# Binding an exposed strand of the nickel-type superoxide dismutase maturation protease

The surface covered in this series, on the nickel-type superoxide dismutase maturation protease, centres on an exposed beta strand. A hydrophobic patch lies on one side of it, and loops rich in polar and charged residues lie toward one end. A 78-residue minibinder pairs its third strand with that strand and lays its first helix across the patch.

Target sequence: MTGRQQGGGLVPFGVVVVAGPSMRPRLRDGDLVLVRYGARLRPEAVALFRHPRRPELLVLKRAAERRPDGWWMLSDNQGVRSDSREYGPVAEELVLGRVVARLWPRPGRLGRYRPVDLDL

Starting binder: SAAAREEARRARVLPRMLRAIRILKAMLRRLRATRIVARLVSDDGDGNAIFQLSFTLRGRPHVLDIEYVPTSEADEDQ

Predicted starting complex, target first:
């Protein structure tokens, strides 16, 4: 139990340091993003969640679609397959929050993005 | 060992967290925030660390969590 805003009485936002290439081109290694904890996901949102097989790891992926048993999460970078294609849908209780903006280097909203589903 | 792996993870994570803190402090100073202090709040034993950034902006106190999120083991292949 991390103690982050899970009780509803603390600050609902955090900043996440993005590491690695899995969310390129939209998010790059070293980018800073603002996350709203407890926020509902929508398709094409970027989610912060706990890895289903290694719950100590925090993960950022794009929520491609809602399924009965969780969200199907995909990397924006098509060369990175370590997402729901390997570990299946991510249950709702593992979702910690939603990225609402990039803070650095270019502040702004992330826009919608469909990383791998257009012609497959 | 598990302890050695955790120390290696922290050595990888801490510089990135400190860089983020420097950037965020600079942004907050541009917004005229004062009393800007960062502190380590949580290390849950798996190398996941949370820093908190405390500051005053427009006379009100604020606290903001800062977390490091590696995206997967595929990120280590870059």
């Amino acid at each position: 139990m991390t103690g982050r805003q899970q009780g509803g009485g603390l600050v609902p936002f955090g900043v996440v340091v993005v590491a690695g290439p899995s969310m390129r081109p939209r998010l790059r290694d070293g980018d800073l993003v603002l996350v709203r904890y407890g926020a509902r996901l929508r398709p094409e949102a970027v989610a912060l969640f706990r890895h289903p097989r290694r719950p100590e790891l925090l993960v950022l992926k794009r929520a491609a679609e809602r399924r009965p048993d969780g969200w199907w999460m995909l990397s924006d970078n098509q060369g990175v397959r370590s997402d729901s294609r390997e570990y299946g849908p991510v249950a709702e209780e593992l979702v910690l929050g939603r990225v609402v903006a990039r803070l650095w280097p270019r502040p702004g909203r992330l826009g919608r993005y469909r990383p791998v589903d257009l012609d497959l | 060992s598990a302890a050695a792996r955790e120390e290696a993870r922290r050595a990888r994570v801490l510089p990135r967290m400190l860089r983020a803190i420097r950037i965020l402090k600079a942004m907050l100073r541009r917004l005229r925030a004062t009393r800007i202090v960062a502190r380590l709040v949580s290390d849950d034993g798996d190398g996941n660390a949370i820093f908190q950034l405390s500051f005053t902006l427009r006379g009100r106190p604020h606290v903001l969590d800062i977390e490091y999120v590696p995206t997967s083991e595929a990120d280590e292949d870059q």

All structures here are models, and every effect on binding is a prediction rather than a measurement. Each mutant is built on, and compared with, the best design so far.

## The binder's periphery

The first mutant combines isoleucine 50 to valine, in the second strand, with glutamine 78 to histidine, at the chain's end. Neither original residue holds a steady contact with the target. If both mutations are applied, binding is predicted to stay about level. The replacements make no lasting contact either, which probably explains the indifference.

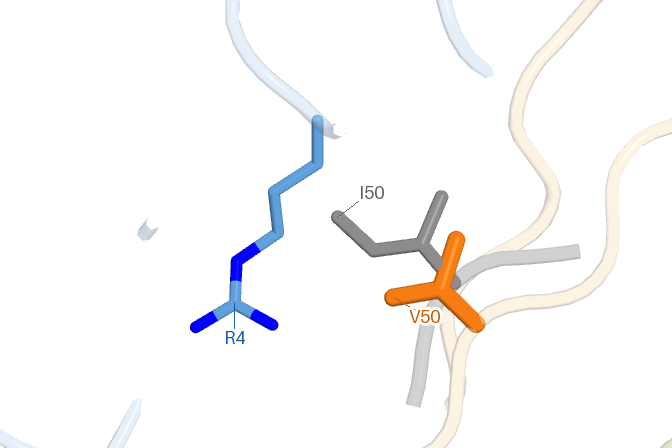
Isoleucine 50 to valine near target Arg4, with the old side chain gray, the new one orange and the target's residues blue. These views use one predicted model apiece and draw its polar contacts as dashes; the description keeps to bonds found in a majority of the models.

## The first helix and the paired strand

Next come methionine 27 to glutamine and tyrosine 68 to histidine. The binder's Met27 rests on target Leu103, and its Tyr68 covers target Val17 and Ala19. The modelled interaction with this mutant suffers. Gln27 lies against target Trp104 instead, and His68 keeps only target Val17. Either mutation could be costing hydrophobic contact.

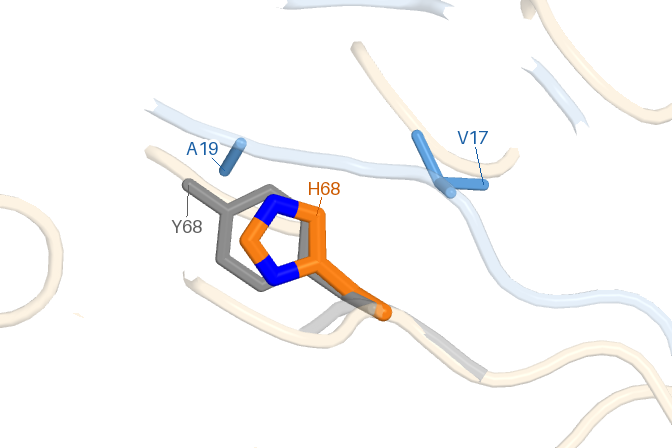
Tyrosine 68 to histidine in the double mutant, beside target Val17 and Ala19.

Tyrosine 68 to histidine is then made alone, replacing the ring over target Val17 and Ala19. Once it is introduced, the binder is expected to be neither tighter nor weaker. Here the smaller ring reaches both residues. That points to the methionine mutation in the previous loss, plausibly because polar glutamine suits the hydrophobic patch poorly.

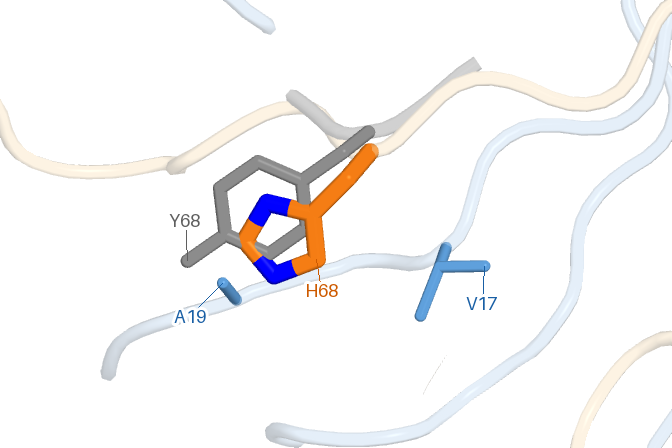
Tyrosine 68 to histidine alone, beside target Val17 and Ala19.

Leucine 64 to histidine alters a third-strand side chain that nestles against target Phe13, Gly14 and Val15. The predicted interaction loses strength against the best design so far. His64 finds no stable partner, and the binder sits differently on the target. A polar ring seems a poor substitute for leucine on this nonpolar surface.

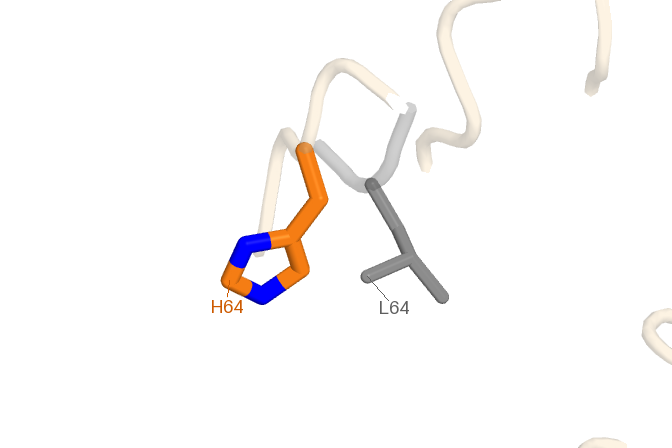
Leucine 64 to histidine, with the earlier binder overlaid on the mutant's pose.

In the first helix, arginine 16 to tyrosine replaces a residue that forms a salt bridge with target Asp29. The mutation makes no clear difference to computed binding. Tyr16 hydrogen-bonds to that aspartate and lies against it and target Val17, Ala19 and Gly30. The added contact may compensate for the lost charge pair.

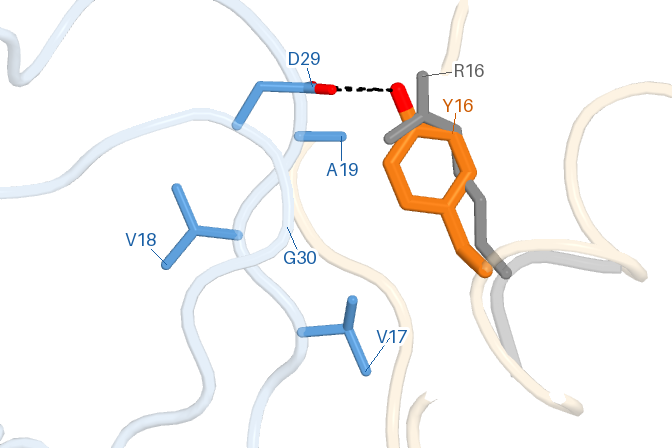
Arginine 16 to tyrosine, among target Val17, Ala19, Asp29 and Gly30.

Aspartate 65 to glutamate lengthens a third-strand residue whose backbone pairs with target Val15. With this mutation, predicted binding stays flat. Glu65 reaches target Gln6, Val11 and Tyr37, hydrogen-bonds to that tyrosine and extends the backbone pairing to target Phe13. Meanwhile, binder Arg19 loses its hydrogen bond to the backbone of target Gly30. A busier interface does not guarantee a better prediction.

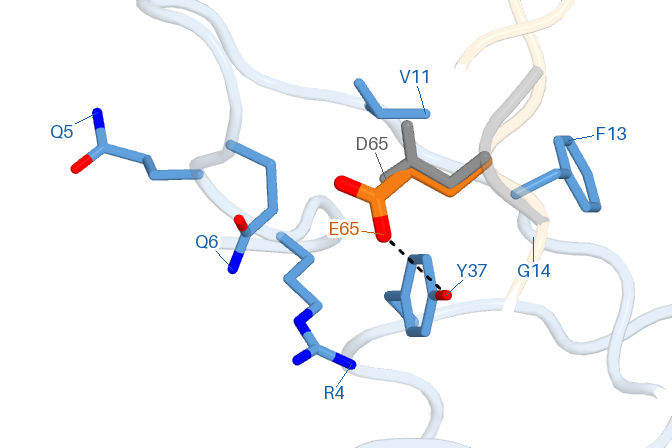
Aspartate 65 to glutamate, with target Gln6, Val11, Phe13 and Tyr37.

Valine 69 to isoleucine enlarges a side chain enclosed by target Val16, Leu48, Leu58, Val59 and Leu60, where the backbone pairs with target Val17 and Ala19. The modelled strength of the interaction is essentially unaffected. The binder docks differently, however: Ile69 pairs with target Val15 and Val17 and touches only Val16 and Leu58 of that pocket. The extra carbon may not fit the original arrangement.

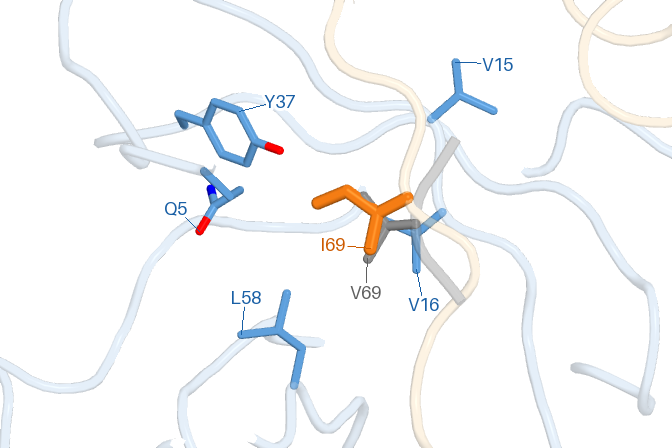
Valine 69 to isoleucine near target Val15, Val16 and Leu58, with the earlier binder overlaid on the mutant's pose.

Asparagine 48 to lysine arrives with leucine 64 to phenylalanine. The asparagine only grazes target Glu56, while the leucine sits on target Phe13, Gly14 and Val15. Once both are introduced, the design is predicted to become a weaker binder. It has no reliable placement on the target, so contacts cannot tell us which mutation is responsible.

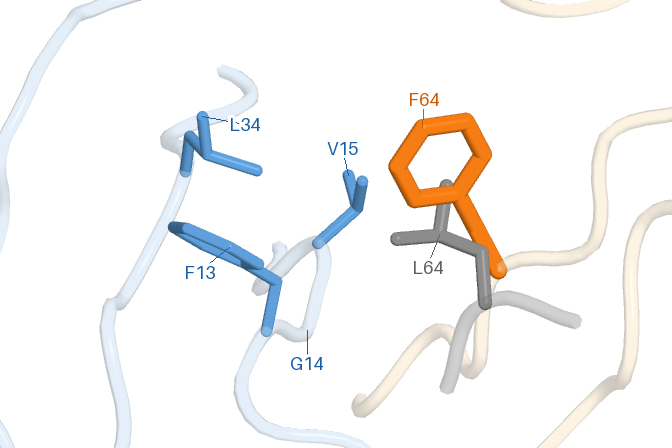
Leucine 64 to phenylalanine, with target Phe13, Gly14, Val15 and Leu34.

Arginine 16 to proline and isoleucine 23 to histidine both change the first helix, where the arginine pairs with target Asp29 and the isoleucine covers target Leu32 and Trp104. The computed interaction is weaker than that of the best design so far. The binder shifts, Pro16 merely brushes target Val17, and His23 hydrogen-bonds to target Trp104 but leaves the leucine. Proline may distort the helix, and histidine may be too polar here; this mutant cannot separate the two.

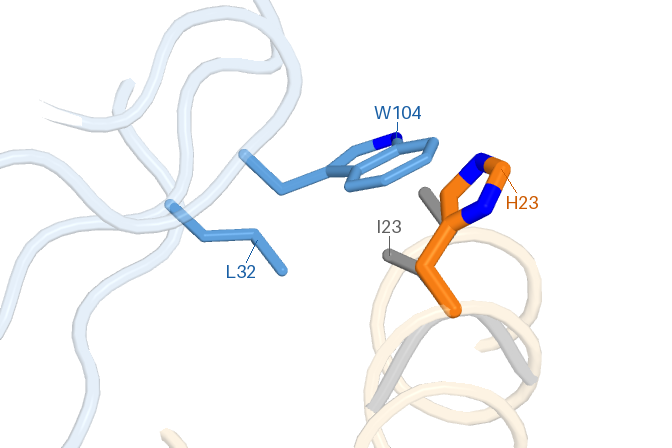
Isoleucine 23 to histidine, beside target Leu32 and Trp104.

Aspartate 65 to serine puts a small, neutral side chain on the residue paired with target Val15. This mutant is expected to bind no differently. The backbone pairing survives, as it needs no particular side chain, while binder Arg19 again releases target Gly30. Removing the charge is apparently not enough to help.

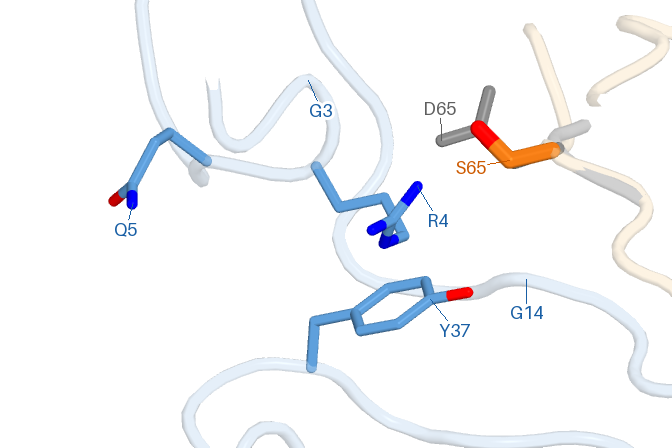
Aspartate 65 to serine, near target Arg4, Gly14 and Tyr37.

Aspartate 65 to glutamine places a longer neutral side chain at the same spot opposite target Val15. If it is applied, predicted binding goes up, and this mutant replaces the start as the best design so far. Gln65 lies against target Gln6 and Tyr37 and pairs with the backbones of target Phe13 and Val15. Binder Glu67 gains contact with target Leu58, although binder Arg19 lets go of target Gly30. Glutamate offers the reach and serine the neutrality, so the gain probably needs both together.

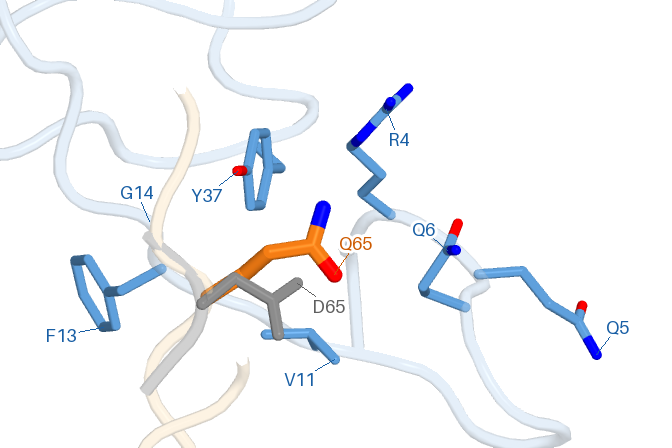
Aspartate 65 to glutamine, with target Gln6, Phe13 and Tyr37.

With Gln65 in the binder, leucine 64 to phenylalanine is made alone, at the contact with target Phe13, Gly14 and Val15. The predicted interaction suffers. Phe64 retains only target Phe13, and binder Glu67 comes away from target Leu58. Since histidine also fares worse here, the site appears to favor leucine's branched shape over a flat ring, even a hydrophobic one.

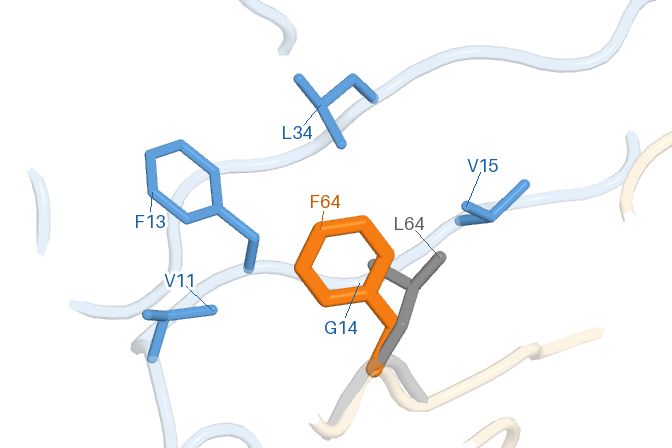
Leucine 64 to phenylalanine, near target Val11, Phe13, Gly14 and Val15.

## The target's charged loop and the neighboring strands

Aspartate 43 to arginine and aspartate 46 to arginine reverse two binder charges. Asp43, in the first strand, has no steady partner, and Asp46, in the following loop, just brushes target Glu56. Once they are introduced, the binder is predicted to become far tighter, and both are carried forward. Arg46 lies against target Glu56 and Leu57, while Arg43 still makes no lasting contact. Replacing negative charge near that glutamate may help, but Arg46 also approaches the positive target Arg54. The contacts do not fully explain so large a gain, and neither mutation can claim it alone.

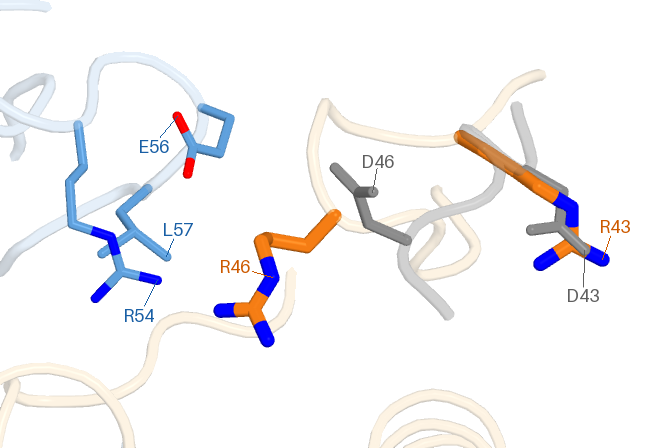
Aspartate 46 to arginine and aspartate 43 to arginine, with target Arg54, Glu56 and Leu57.

Arginine 19 to isoleucine is combined with glutamine 65 to lysine. In this background the arginine rests on target Trp104, and the glutamine hydrogen-bonds to target Tyr37 while pairing with target Phe13 and Val15. The modelled interaction loses strength against the best design so far. Ile19 has no steady contact, and Lys65 gives up the hydrogen bonds to target Phe13 and Tyr37. Either loss could matter, and a new salt bridge from binder Asp77 to target Arg54 evidently does not make up the difference.

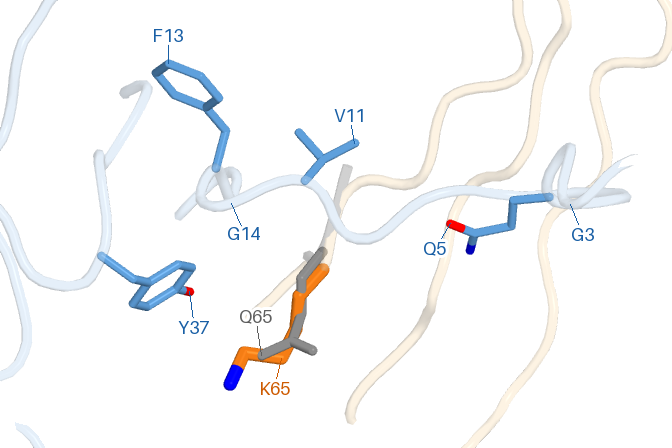
Glutamine 65 to lysine, near target Val11, Phe13 and Tyr37.

Valine 69 to serine returns to the pocket lined by target Val16, Leu48, Leu58, Val59 and Leu60. The mutation makes the design bind worse in the predictions. Ser69 touches only target Leu58, hydrogen-bonding to its backbone, and the pairing with target Val17 and Ala19 disappears. A small polar side chain probably leaves this greasy pocket underfilled.

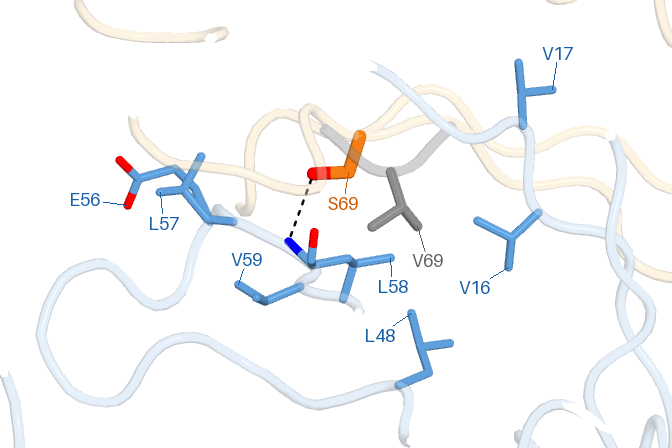
Valine 69 to serine, among target Val16, Leu48, Leu58 and Val59.

Arginine 16 to alanine comes with glutamate 76 to arginine. The original arginine forms the salt bridge to target Asp29, and the glutamate, in the second helix, leans on target Leu57. If both are applied, binding is expected to go down. Ala16 only grazes target Val17, and Arg76 sits close to target Arg54. The missing salt bridge, the new repulsion or both could be responsible.

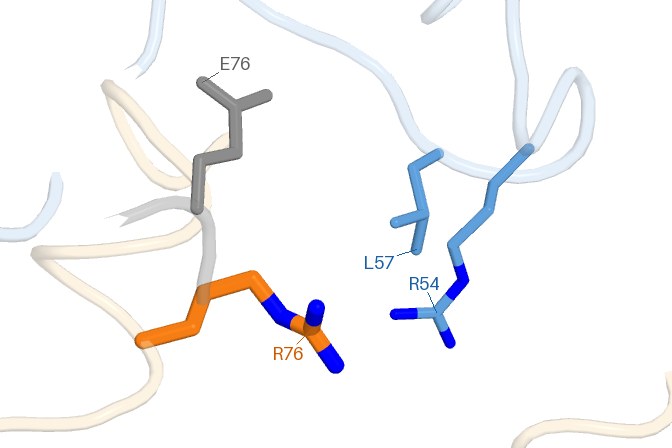
Glutamate 76 to arginine near target Arg54 and Leu57, with the earlier binder overlaid on the mutant's pose.

Glutamate 73 to alanine trims a second-helix residue with no consistent target contact. The computed interaction is largely unaffected. Ala73 lightly touches target Arg54, Leu57 and Ser82, suggesting that little depends on this side chain in this background.

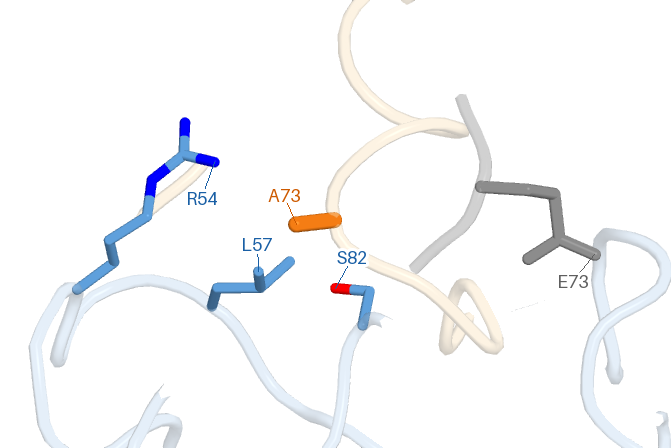
Glutamate 73 to alanine near target Arg54, Leu57 and Ser82, with the earlier binder overlaid on the mutant's pose.

## The binder's sheet and adjoining loop

Tyrosine 68 to arginine is paired with serine 72 to glutamate. The tyrosine covers target Val17 and Ala19, and the serine hydrogen-bonds to target Ser82. With both in place, the design is predicted to be a weaker binder. Arg68 keeps only target Val17, Glu72 just skims target Lys61 and Ser82, and binder Thr71 loses its backbone pairing with target Ala19. One or both charged replacements may unsettle the end of the paired strand.

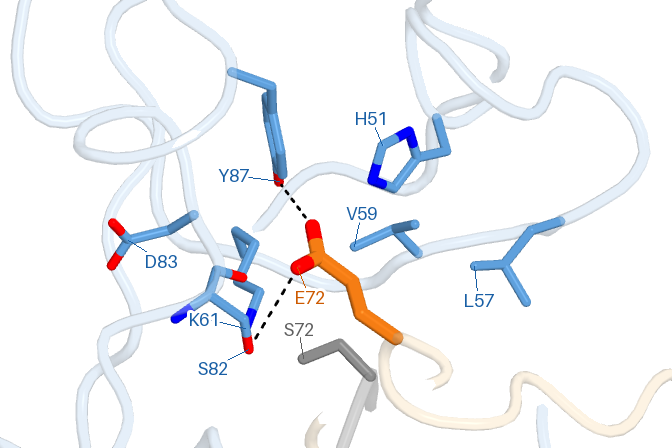
Serine 72 to glutamate, with target His51, Lys61 and Ser82.

Serine 42 to glycine accompanies tyrosine 68 to histidine. The serine, in the first strand, has no steady partner, while the tyrosine lies over target Val17 and Ala19. The predicted interaction gains strength over the best design so far, and both mutations are kept. His68 touches target Val17, and Gly42 brushes target Gln6, which binder Val41 and Gln52 now engage as well. Binder Arg16 adds a hydrogen bond to the backbone of target Val18. Glycine may let the sheet settle closer to the target. The histidine alone is neutral in the starting design, but the glycine is never tested separately, so credit stays with the pair.

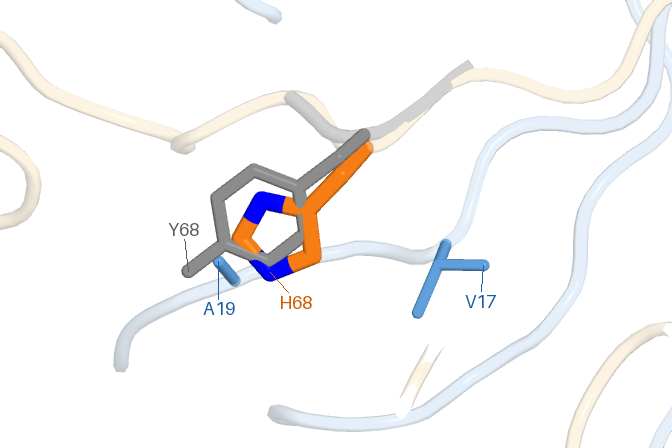
Tyrosine 68 to histidine, shown with target Val17 and Ala19.

## The whole interface

That mutant is the best overall and is predicted to bind far better than the start, with a confidently modelled interface. It carries serine 42 to glycine, aspartate 43 to arginine, aspartate 46 to arginine, aspartate 65 to glutamine and tyrosine 68 to histidine.

Final binder: SAAAREEARRARVLPRMLRAIRILKAMLRRLRATRIVARLVGRDGRGNAIFQLSFTLRGRPHVLQIEHVPTSEADEDQ

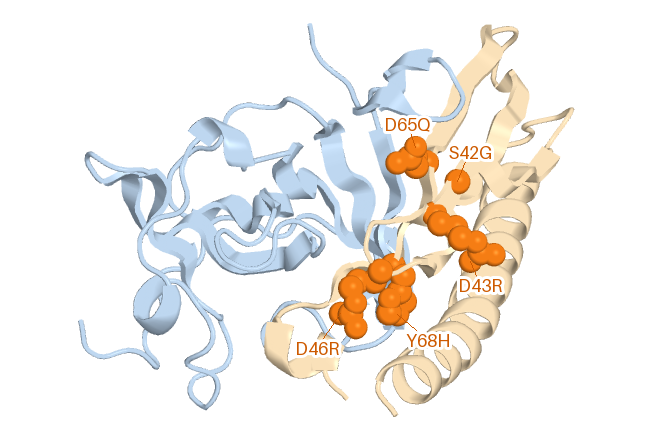
The final complex, with the target pale blue, the binder pale orange and the side chains that differ from the start as orange spheres.

The predictions favor a binder whose strand pairs with the target from Phe13 to Ala19, supported by closely fitting aliphatic side chains. These are leucine at binder position 64, where both rings fare worse, and valine at 69, where isoleucine is tolerated in a different pose and serine is unfavorable. Binder position 65 does best with long, neutral glutamine, and 68 accepts tyrosine or histidine.

On the binder's first helix, the models favor keeping hydrophobic Ile23 and Met27, along with a residue at 16 that can engage target Asp29. They also favor arginines together at binder positions 43 and 46, and glycine at 42 alongside histidine at 68. They argue against polar side chains in the hydrophobic sites and, less certainly because these come from double mutants, against proline in the first helix, new charges at binder positions 68 and 72, and arginine at 76 facing target Arg54.